# Side chains at the interface of a minibinder and a tRNA methyltransferase

The target was a putative tRNA (cytidine(34)-2'-O)-methyltransferase.

Target sequence: MLNIVLVEPEIPNNTGNIGRLCVGTESRLHLIRPFGFLIDDKNLKRSGLDYWVHLDVTEYENVDEWIKNIPDLSRVFLTSSHAEKSYLEIVFQDDDWLVFGKESVGLGKDVLDRFENHLTIPMSKLIRSFNIANSVAFVVGEAKRQITLKK

Starting minibinder sequence: QKITKKDFNAMRDFIKEVFESGEMSKDQARDFAQQLADAYADDFEGAEYSIDDLFAMVEEILQ

In silico complex, binder last:
């Protein structure tokens, strides 16, 4: 199973869509507080009615509390638009940690500096970013493709 | 549930604060507004404030 990490998510509908993706891909979801939800989290609950009971989700007070649960920091991969290495160049395996930043500004330097492995998601110069749920889908899709082919 | 005035003001206050602090570029603010519009498209439908109002509000902040 993969571990999908959202650091300080800001838009509940995106978080809910990623939760659905995690249920569908049999992935674990990890949410790092504080949440930047500008609007009542009813949308998160509403968008997740039937499938949230199947969601393996853990919340952490902060990054430091999350890190204590990681057996091997070399298997943590952080997304950043500044990274040189594409997710397409990574050899993924079960229990890998795939980390995504907040919608407004991405992952902060203080989080990025805790880990060696940063990856980018290739996109044309015509846009600045993908929606975070689509970014998760790209990386999880490739990782699951590789893991499935090894079996 | 429709976007309320309180909800719209929360969006404005957040974007203004993060932009004026220097953490968010003009392009990031526009991208974030687009993400809000996408996420809450149904909640904006029939509300007092439209998606066009959201984009206009962001451009006012960025002036």
């Amino acid at each position: 199973m993969l571990n999908i990490v959202l650091v300080e998510p800001e838009i509940p509908n995106n978080t809910g869509n990623i939760g659905r993706l995690c249920v569908g891909t049999e992935s674990r979801l990890h949410l790092i507080r504080p949440f930047g939800f500008l609007i009542d989290d009813k949308n998160l609950k509403r968008s997740g009615l039937d499938y949230w009971v199947h969601l393996d989700v853990t919340e952490y007070e902060n990054v430091d509390e999350w890190i204590k649960n990681i057996p091997d920091l070399s298997r943590v991969f952080l997304t950043s638009s500044h990274a040189e290495k594409s997710y397409l160049e990574i050899v993924f395996q079960d229990d890998d940690w795939l980390v995504f930043g907040k919608e407004s500004v991405g992952l902060g330097k203080d989080v990025l500096d805790r880990f060696e492995n940063h990856l980018t998601i290739p996109m044309s110069k015509l846009i600045r970013s993908f929606n975070i749920a689509n970014s998760v889908a790209f990386v999880v899709g490739e990782a699951k493709r590789q893991i499935t082919l090894k079996k | 549930q429709k976007i309320t005035k309180k909800d719209f003001n929360a969006m404005r206050d957040f974007i203004k604060e993060v932009f004026e602090s220097g953490e968010m570029s003009k392009d990031q603010a526009r991208d974030f507004a687009q993400q809000l519009a996408d996420a809450y498209a149904d909640d904006f439908e029939g509300a007092e404030y439209s998606i066009d109002d959201l984009f206009a509000m962001v451009e006012e902040i960025l002036q």

All structures and binding effects described here were predicted by computation, and none were measured.

## Helix 1, helix 2 and the target loops

The first design combined Asp7→Leu in the binder's helix 1 with Asp31→Ser in helix 2, and it underperformed the starting sequence in silico. Asp7 had rested against target Ile39, while Asp31 had formed a salt bridge with target Arg128. Losing that charge pair may have hurt, but the model could not place the variant reliably, so its contacts were unknown. The starting sequence remained the reference, the best design so far and the basis for the next.

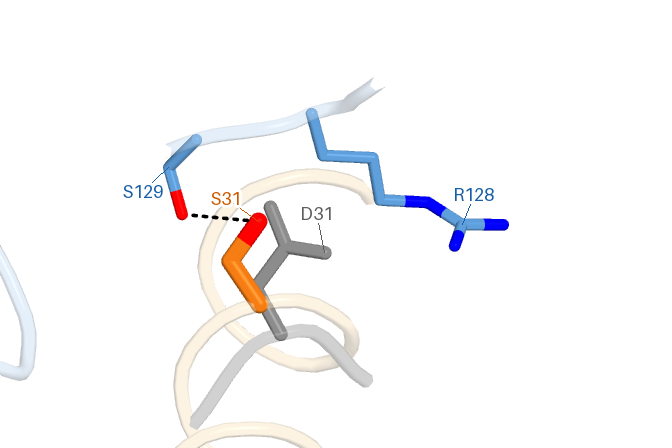
Asp31→Ser beside target Arg128 and Ser129, with the old side chain in gray, the new one in orange and target residues in blue. Throughout, dashed lines are the polar contacts of just the one model drawn; the description keeps to bonds found in a majority of the models.

Phe14→Lys in helix 1, together with Asp43→Leu in helix 2, was expected to enhance affinity greatly. Phe14 had lain against target Glu10, Leu38 and Ser104. Lysine kept the Leu38 contact and formed a salt bridge with Glu10, its hydrocarbon stem and charged tip suiting a site both greasy and acidic. Leu43 gave up a salt bridge to target Arg46 and only grazed target Ile39. Lys14 therefore seemed the likelier contributor, though neither mutation was tested alone. Both were carried into the new reference.

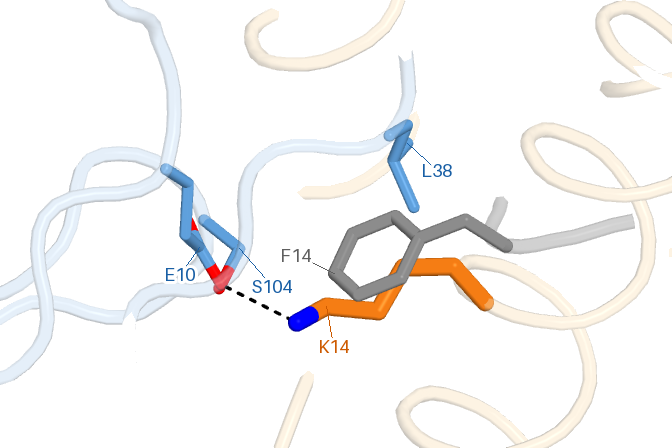
Phe14→Lys with target Glu10, Leu38 and Ser104.

Pairing Asp7→Leu with Glu23→Arg, in the loop between the binder's first two helices, made binding far less likely, by the model. Leu7 reached target Leu38 as well as Ile39, but binder Met11 and Lys14 lost their packing on those residues. Arg23, replacing a glutamate that had brushed target Val105, sat near the positive charge of target Lys102. Repulsion and disturbed packing could each have contributed.

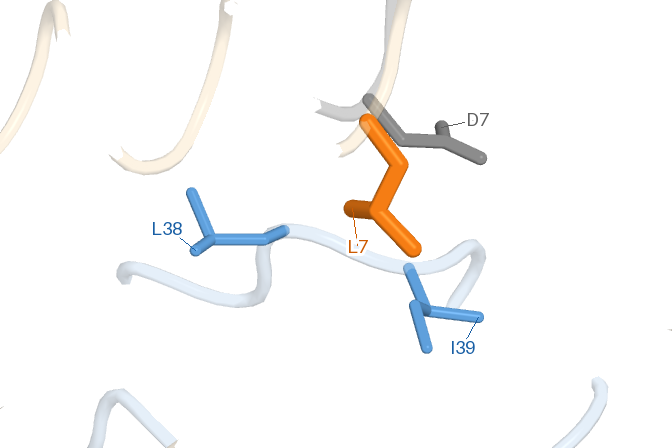
Asp7→Leu next to target Leu38 and Ile39.

A design carrying Lys14→Asn and Asp31→Trp, one in each helix, underperformed by a wide margin in silico. No trustworthy complex emerged. Neither neutral replacement could reproduce the reference's salt bridges, from Lys14 to target Glu10 and from Asp31 to target Arg128, and removing both plausibly left the binder poorly anchored.

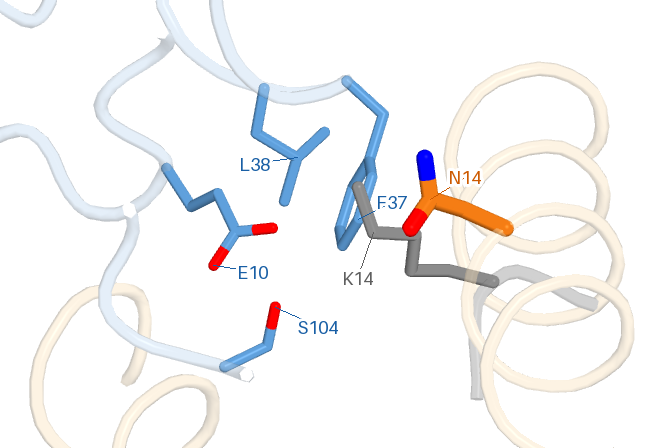
Lys14→Asn among target Glu10, Phe37, Leu38 and Ser104.

## The surface around target Glu10 and Ser104

With Gln1→Asp at the binder's N-terminus and Phe32→Trp in helix 2, affinity was expected to be sharply reduced. Asp1 replaced glutamine's faint contacts with a salt bridge to target Arg46. However, Phe32 had spanned two target loops, touching Glu10 and Ile11 on one and Glu103 and Ser104 on the other, and tryptophan kept only Glu10 and Ser104. The salt bridge from binder Lys14 also disappeared, suggesting that the larger ring disturbed its surroundings.

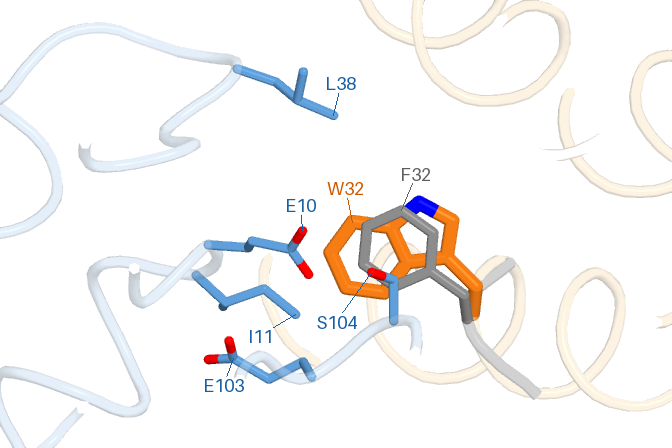
Phe32→Trp with target Glu10, Ile11, Leu38, Glu103 and Ser104.

Two helix 2 mutations, Gln28→Arg and Leu43→Tyr, gave a design less likely to bind, by the model. Both positions had made only light contact. Arg28 now lay along target Ser104 and Val105 and hydrogen-bonded to the backbone of Glu103 and Ser104, while Tyr43 bonded to target Asp41 and Asn43. Meanwhile, binder Met24 lost its packing on target Ser104 and Val105, and binder Ala39 lost its backbone hydrogen bond to target Asn13. Polar groups must shed water to pair up, so the new bonds may have been worth less than the lost contacts.

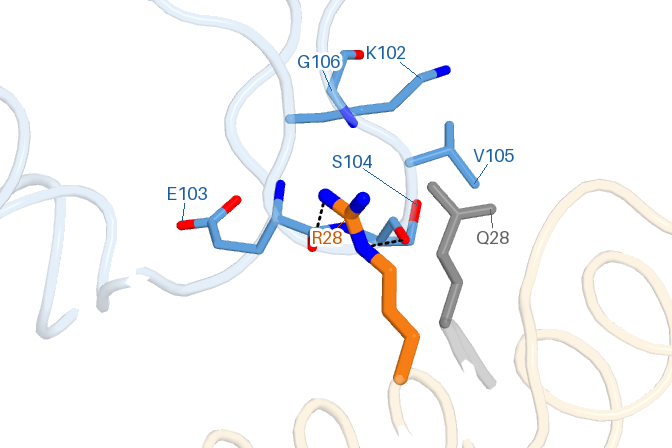
Gln28→Arg along the target stretch from Lys102 to Gly106.

Next came Lys14→Arg in helix 1 and Tyr40→Val in helix 2, which together underperformed severely in silico. Arginine kept the positive charge and the contact with target Leu38, yet formed no salt bridge with target Glu10. Val40 still touched target Ile39, as tyrosine had, while binder Gln35 moved its hydrogen bond from target Glu103 to Ser129. The geometry of the charge at position 14 may have mattered, although the smaller residue at 40 could share the blame.

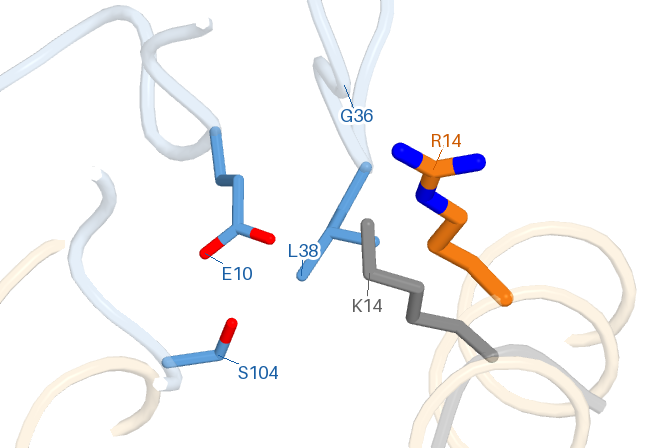
Lys14→Arg near target Glu10, Gly36, Leu38 and Ser104.

## Contacts near target Ile11, Asn13 and Leu38

Phe32→Leu and Ala39→His, both in helix 2, were expected to reduce affinity substantially. Of the phenylalanine's target partners, Leu32 retained only Ser104. His39 pressed against target Ile11, Pro12 and Asn13, where a loop enters a helix, but lacked alanine's backbone hydrogen bond to Asn13. Binder Gln35 again exchanged its bond to the target's Glu103 backbone for others. Extra bulk at 39 apparently could not make up for reduced coverage at 32, and may itself have been costly.

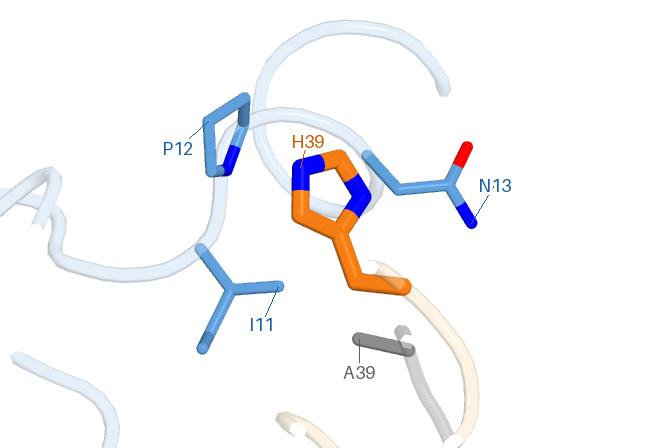
Ala39→His against target Ile11, Pro12 and Asn13.

Met11→Leu in helix 1 with Ala39→Gly in helix 2 left predicted affinity about the same. Leu11 added target Leu38 to methionine's contact with Ile39, and binder Tyr40 gained packing on target Pro12. Gly39 lost the backbone bond to target Asn13, and binder Asp27 lost a salt bridge to target Arg128. These gains and losses may have cancelled out. Neither mutation was carried forward.

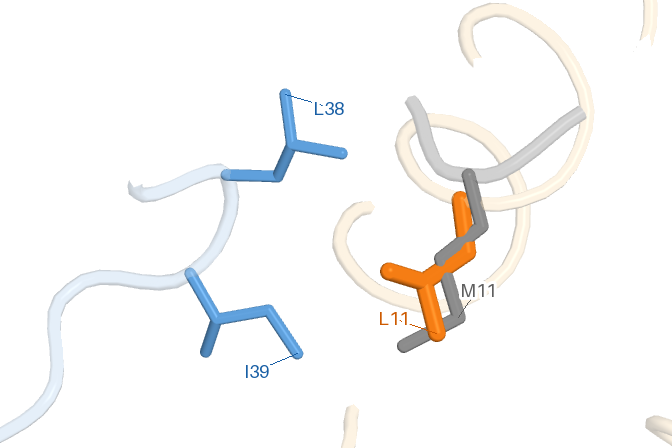
Met11→Leu beside target Leu38 and Ile39.

The design with Phe32→Ile and Leu36→Pro in helix 2 was far less likely to bind, by the model. Both original residues had contacted target Ile11, but the variant had no dependable binding orientation to compare. Proline lacks the amide hydrogen that supports a helix, and isoleucine lacks phenylalanine's broad ring, so either could have damaged this binding face.

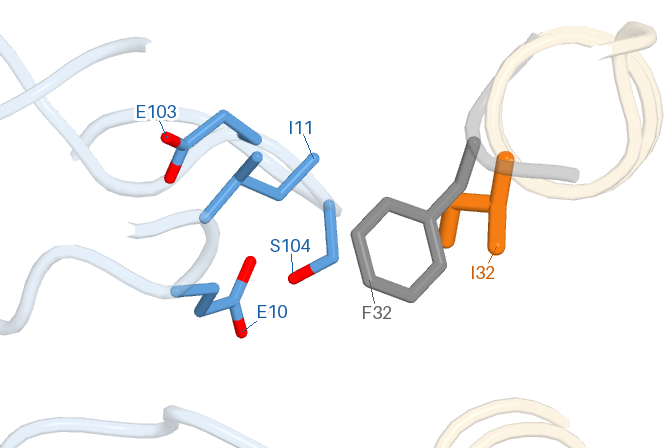
Phe32→Ile, overlaid on the reference pose, with target Glu10, Ile11, Glu103 and Ser104.

Ile3→Leu in the N-terminal loop and Val18→Leu in helix 1 produced a design that outperformed the reference in silico. Position 3 only skimmed target Ile39 before and after, and position 18 shifted its faint contact from target Val105 to Ser104. Elsewhere, binder Lys14 gained packing on target Glu10 and binder Asp31 gained a hydrogen bond to target Ser129. Binder Asp27 lost its grip on target Arg128, and binder Gln35 its packing on target Glu103. The direct contacts did not explain the improvement, which may have reflected a subtle resettling of the binder. Both mutations were kept, and this design became the reference.

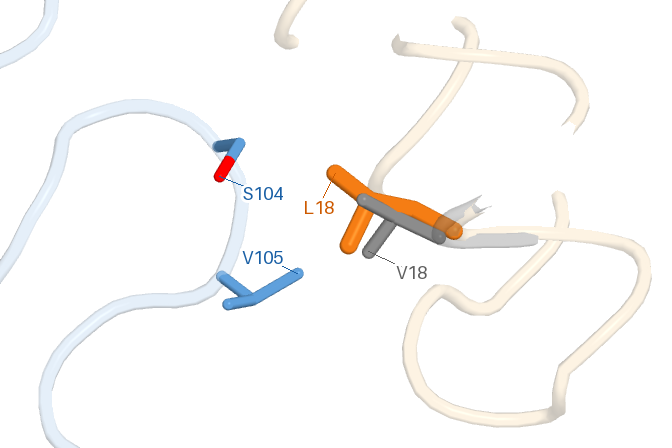
Val18→Leu near target Ser104 and Val105.

For Asp27→Glu and Leu36→Phe, both in helix 2, the expectation was a large reduction in affinity. The longer Glu27 restored the salt bridge to target Arg128. Phe36 leaned on target Leu38 where leucine had met Ile11, binder Asp7 left target Ile39, and binder Lys14 lost both its packing and its salt bridge with target Glu10. The ring may have forced a rearrangement that cost more than the recovered charge pair returned.

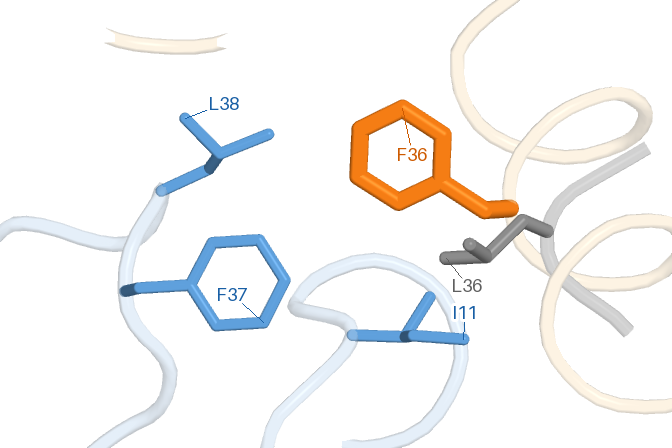
Leu36→Phe with target Ile11, Phe37 and Leu38.

## The binder's N-terminus and the far end of helix 2

Combining Gln1→His at the N-terminus with Ala39→Asn in helix 2 gave a design that underperformed heavily in silico. His1, like glutamine, hardly met the target. Asn39 packed against target Ile11 and Asn13 and hydrogen-bonded to the latter, in place of alanine's backbone bond. Binder Asp31 lost its bond to target Ser129, though binder Lys14 gained one to the target's Gly36 backbone and binder Asp27 paired again with target Arg128. These contacts offered no clear reason for so large a drop.

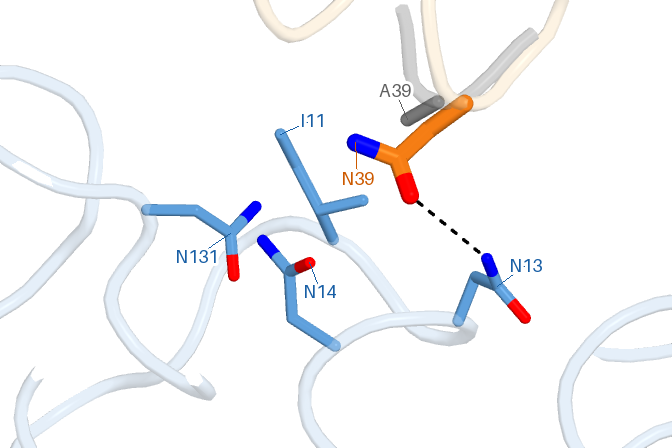
Ala39→Asn among target Ile11, Asn13, Asn14 and Asn131.

Phe32→Val and Ala39→Tyr in helix 2 made binding much less likely, by the model. The complex was too uncertain to interpret. Valine was probably too short to replace phenylalanine against target Glu103 and Ser104, and tyrosine may have crowded the spot where the binder's backbone had approached target Asn13.

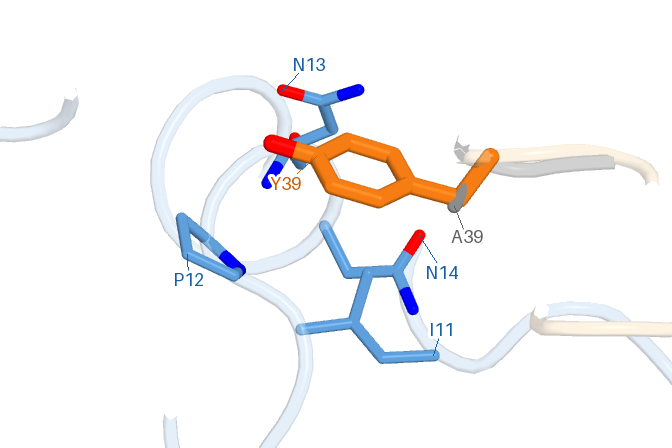
Ala39→Tyr, overlaid on the reference pose, with target Ile11, Pro12, Asn13 and Asn14.

The adjacent helix 2 mutations Ala39→His and Tyr40→Leu were expected to reduce affinity greatly. Here His39 kept the backbone bond to target Asn13, packed against Ile11 and Asn13, and bonded to target Asn131. Leu40 met target Pro12 and Leu38 instead of tyrosine's partner, Ile39. The whole binder shifted, separating its Lys14 from target Glu10 and its Asp7 from target Ile39. The new local contacts seemed to come at the expense of those along helix 1.

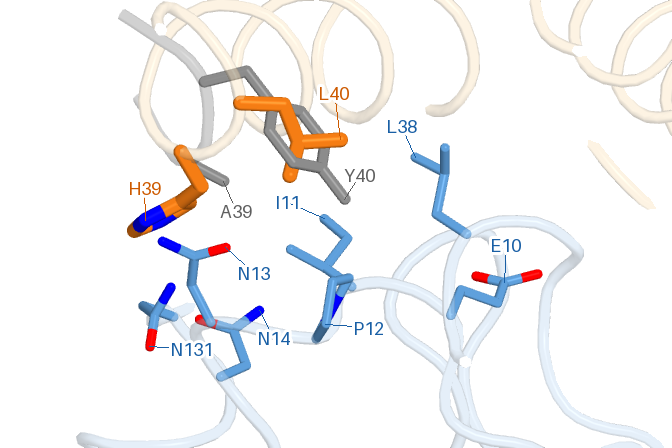
Ala39→His and Tyr40→Leu with target Glu10 through Asn14, Leu38 and Asn131.

A design with Gln1→Leu and Leu3→Tyr in the N-terminal loop underperformed the reference by a large margin in silico. Both positions went from glancing contact to closer packing, Leu1 on target Lys42 and Tyr3 on target Ile39. Binder Asp27 and Gln35 regained some packing, but binder Ala39 lost its backbone bond to target Asn13. Because the Gly39 design had lost that bond without a net penalty, the contacts did not fully explain this result.

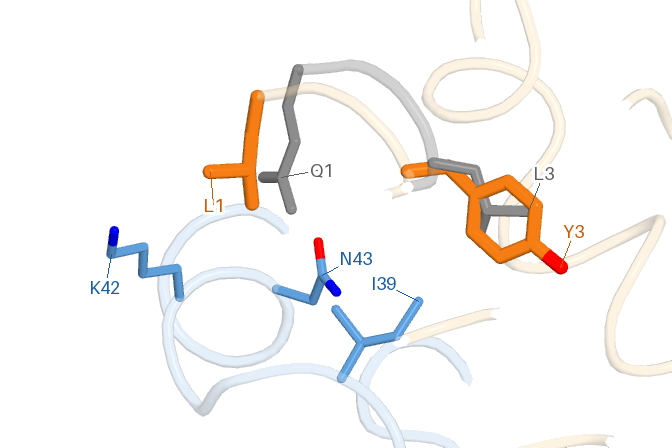
Gln1→Leu and Leu3→Tyr beside target Ile39, Lys42 and Asn43.

## The interface as a whole

The best design carried Ile3→Leu, Phe14→Lys, Val18→Leu and Asp43→Leu. It far outperformed the starting sequence in silico, and its interface was predicted with confidence.

Final minibinder sequence: QKLTKKDFNAMRDKIKELFESGEMSKDQARDFAQQLADAYADLFEGAEYSIDDLFAMVEEILQ

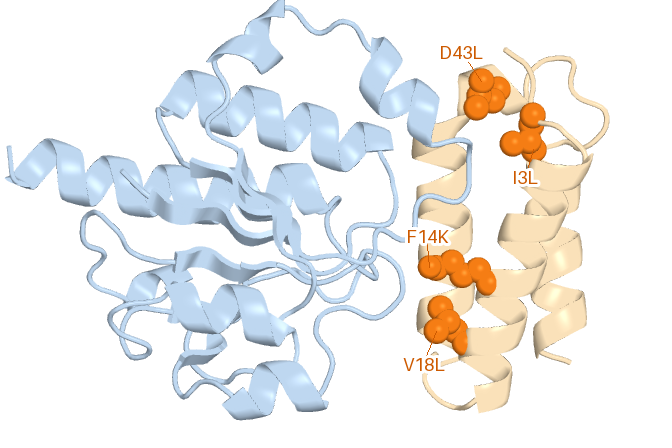
The final complex, with the target in pale blue, the binder in pale orange and side chains that differ from the start as orange spheres.

The predictions favored a lysine at binder position 14, lying against target Leu38 and pairing with target Glu10. Every design that lost this salt bridge fared far worse, including the one with arginine. On helix 2, they favored the aromatic Phe32 against target Glu103 and Ser104, the aliphatic Leu36 on target Ile11, and a small residue at 39 beside target Asn13. Polar support came from binder Asp31 at target Arg128 and Ser129, and from binder Gln35 at the target's Glu103 backbone. Binder Asp7, Met11, Tyr40 and Leu43 covered the target's hydrophobic Leu38 and Ile39, while binder Met24 and Gln28 covered target Val105.

The predictions disfavored designs that replaced Phe32, Leu36, Tyr40, Asp7 or Asp31, enlarged Ala39, altered Gln1, or placed a positive charge near target Lys102. Since mutations came in pairs, each of these cautions was an inference. Added contacts often accompanied poorer predicted binding when established ones were lost, so the model favored keeping the binder seated across the target's Glu10, Leu38 and Ser104 loops over gaining bonds at the edges.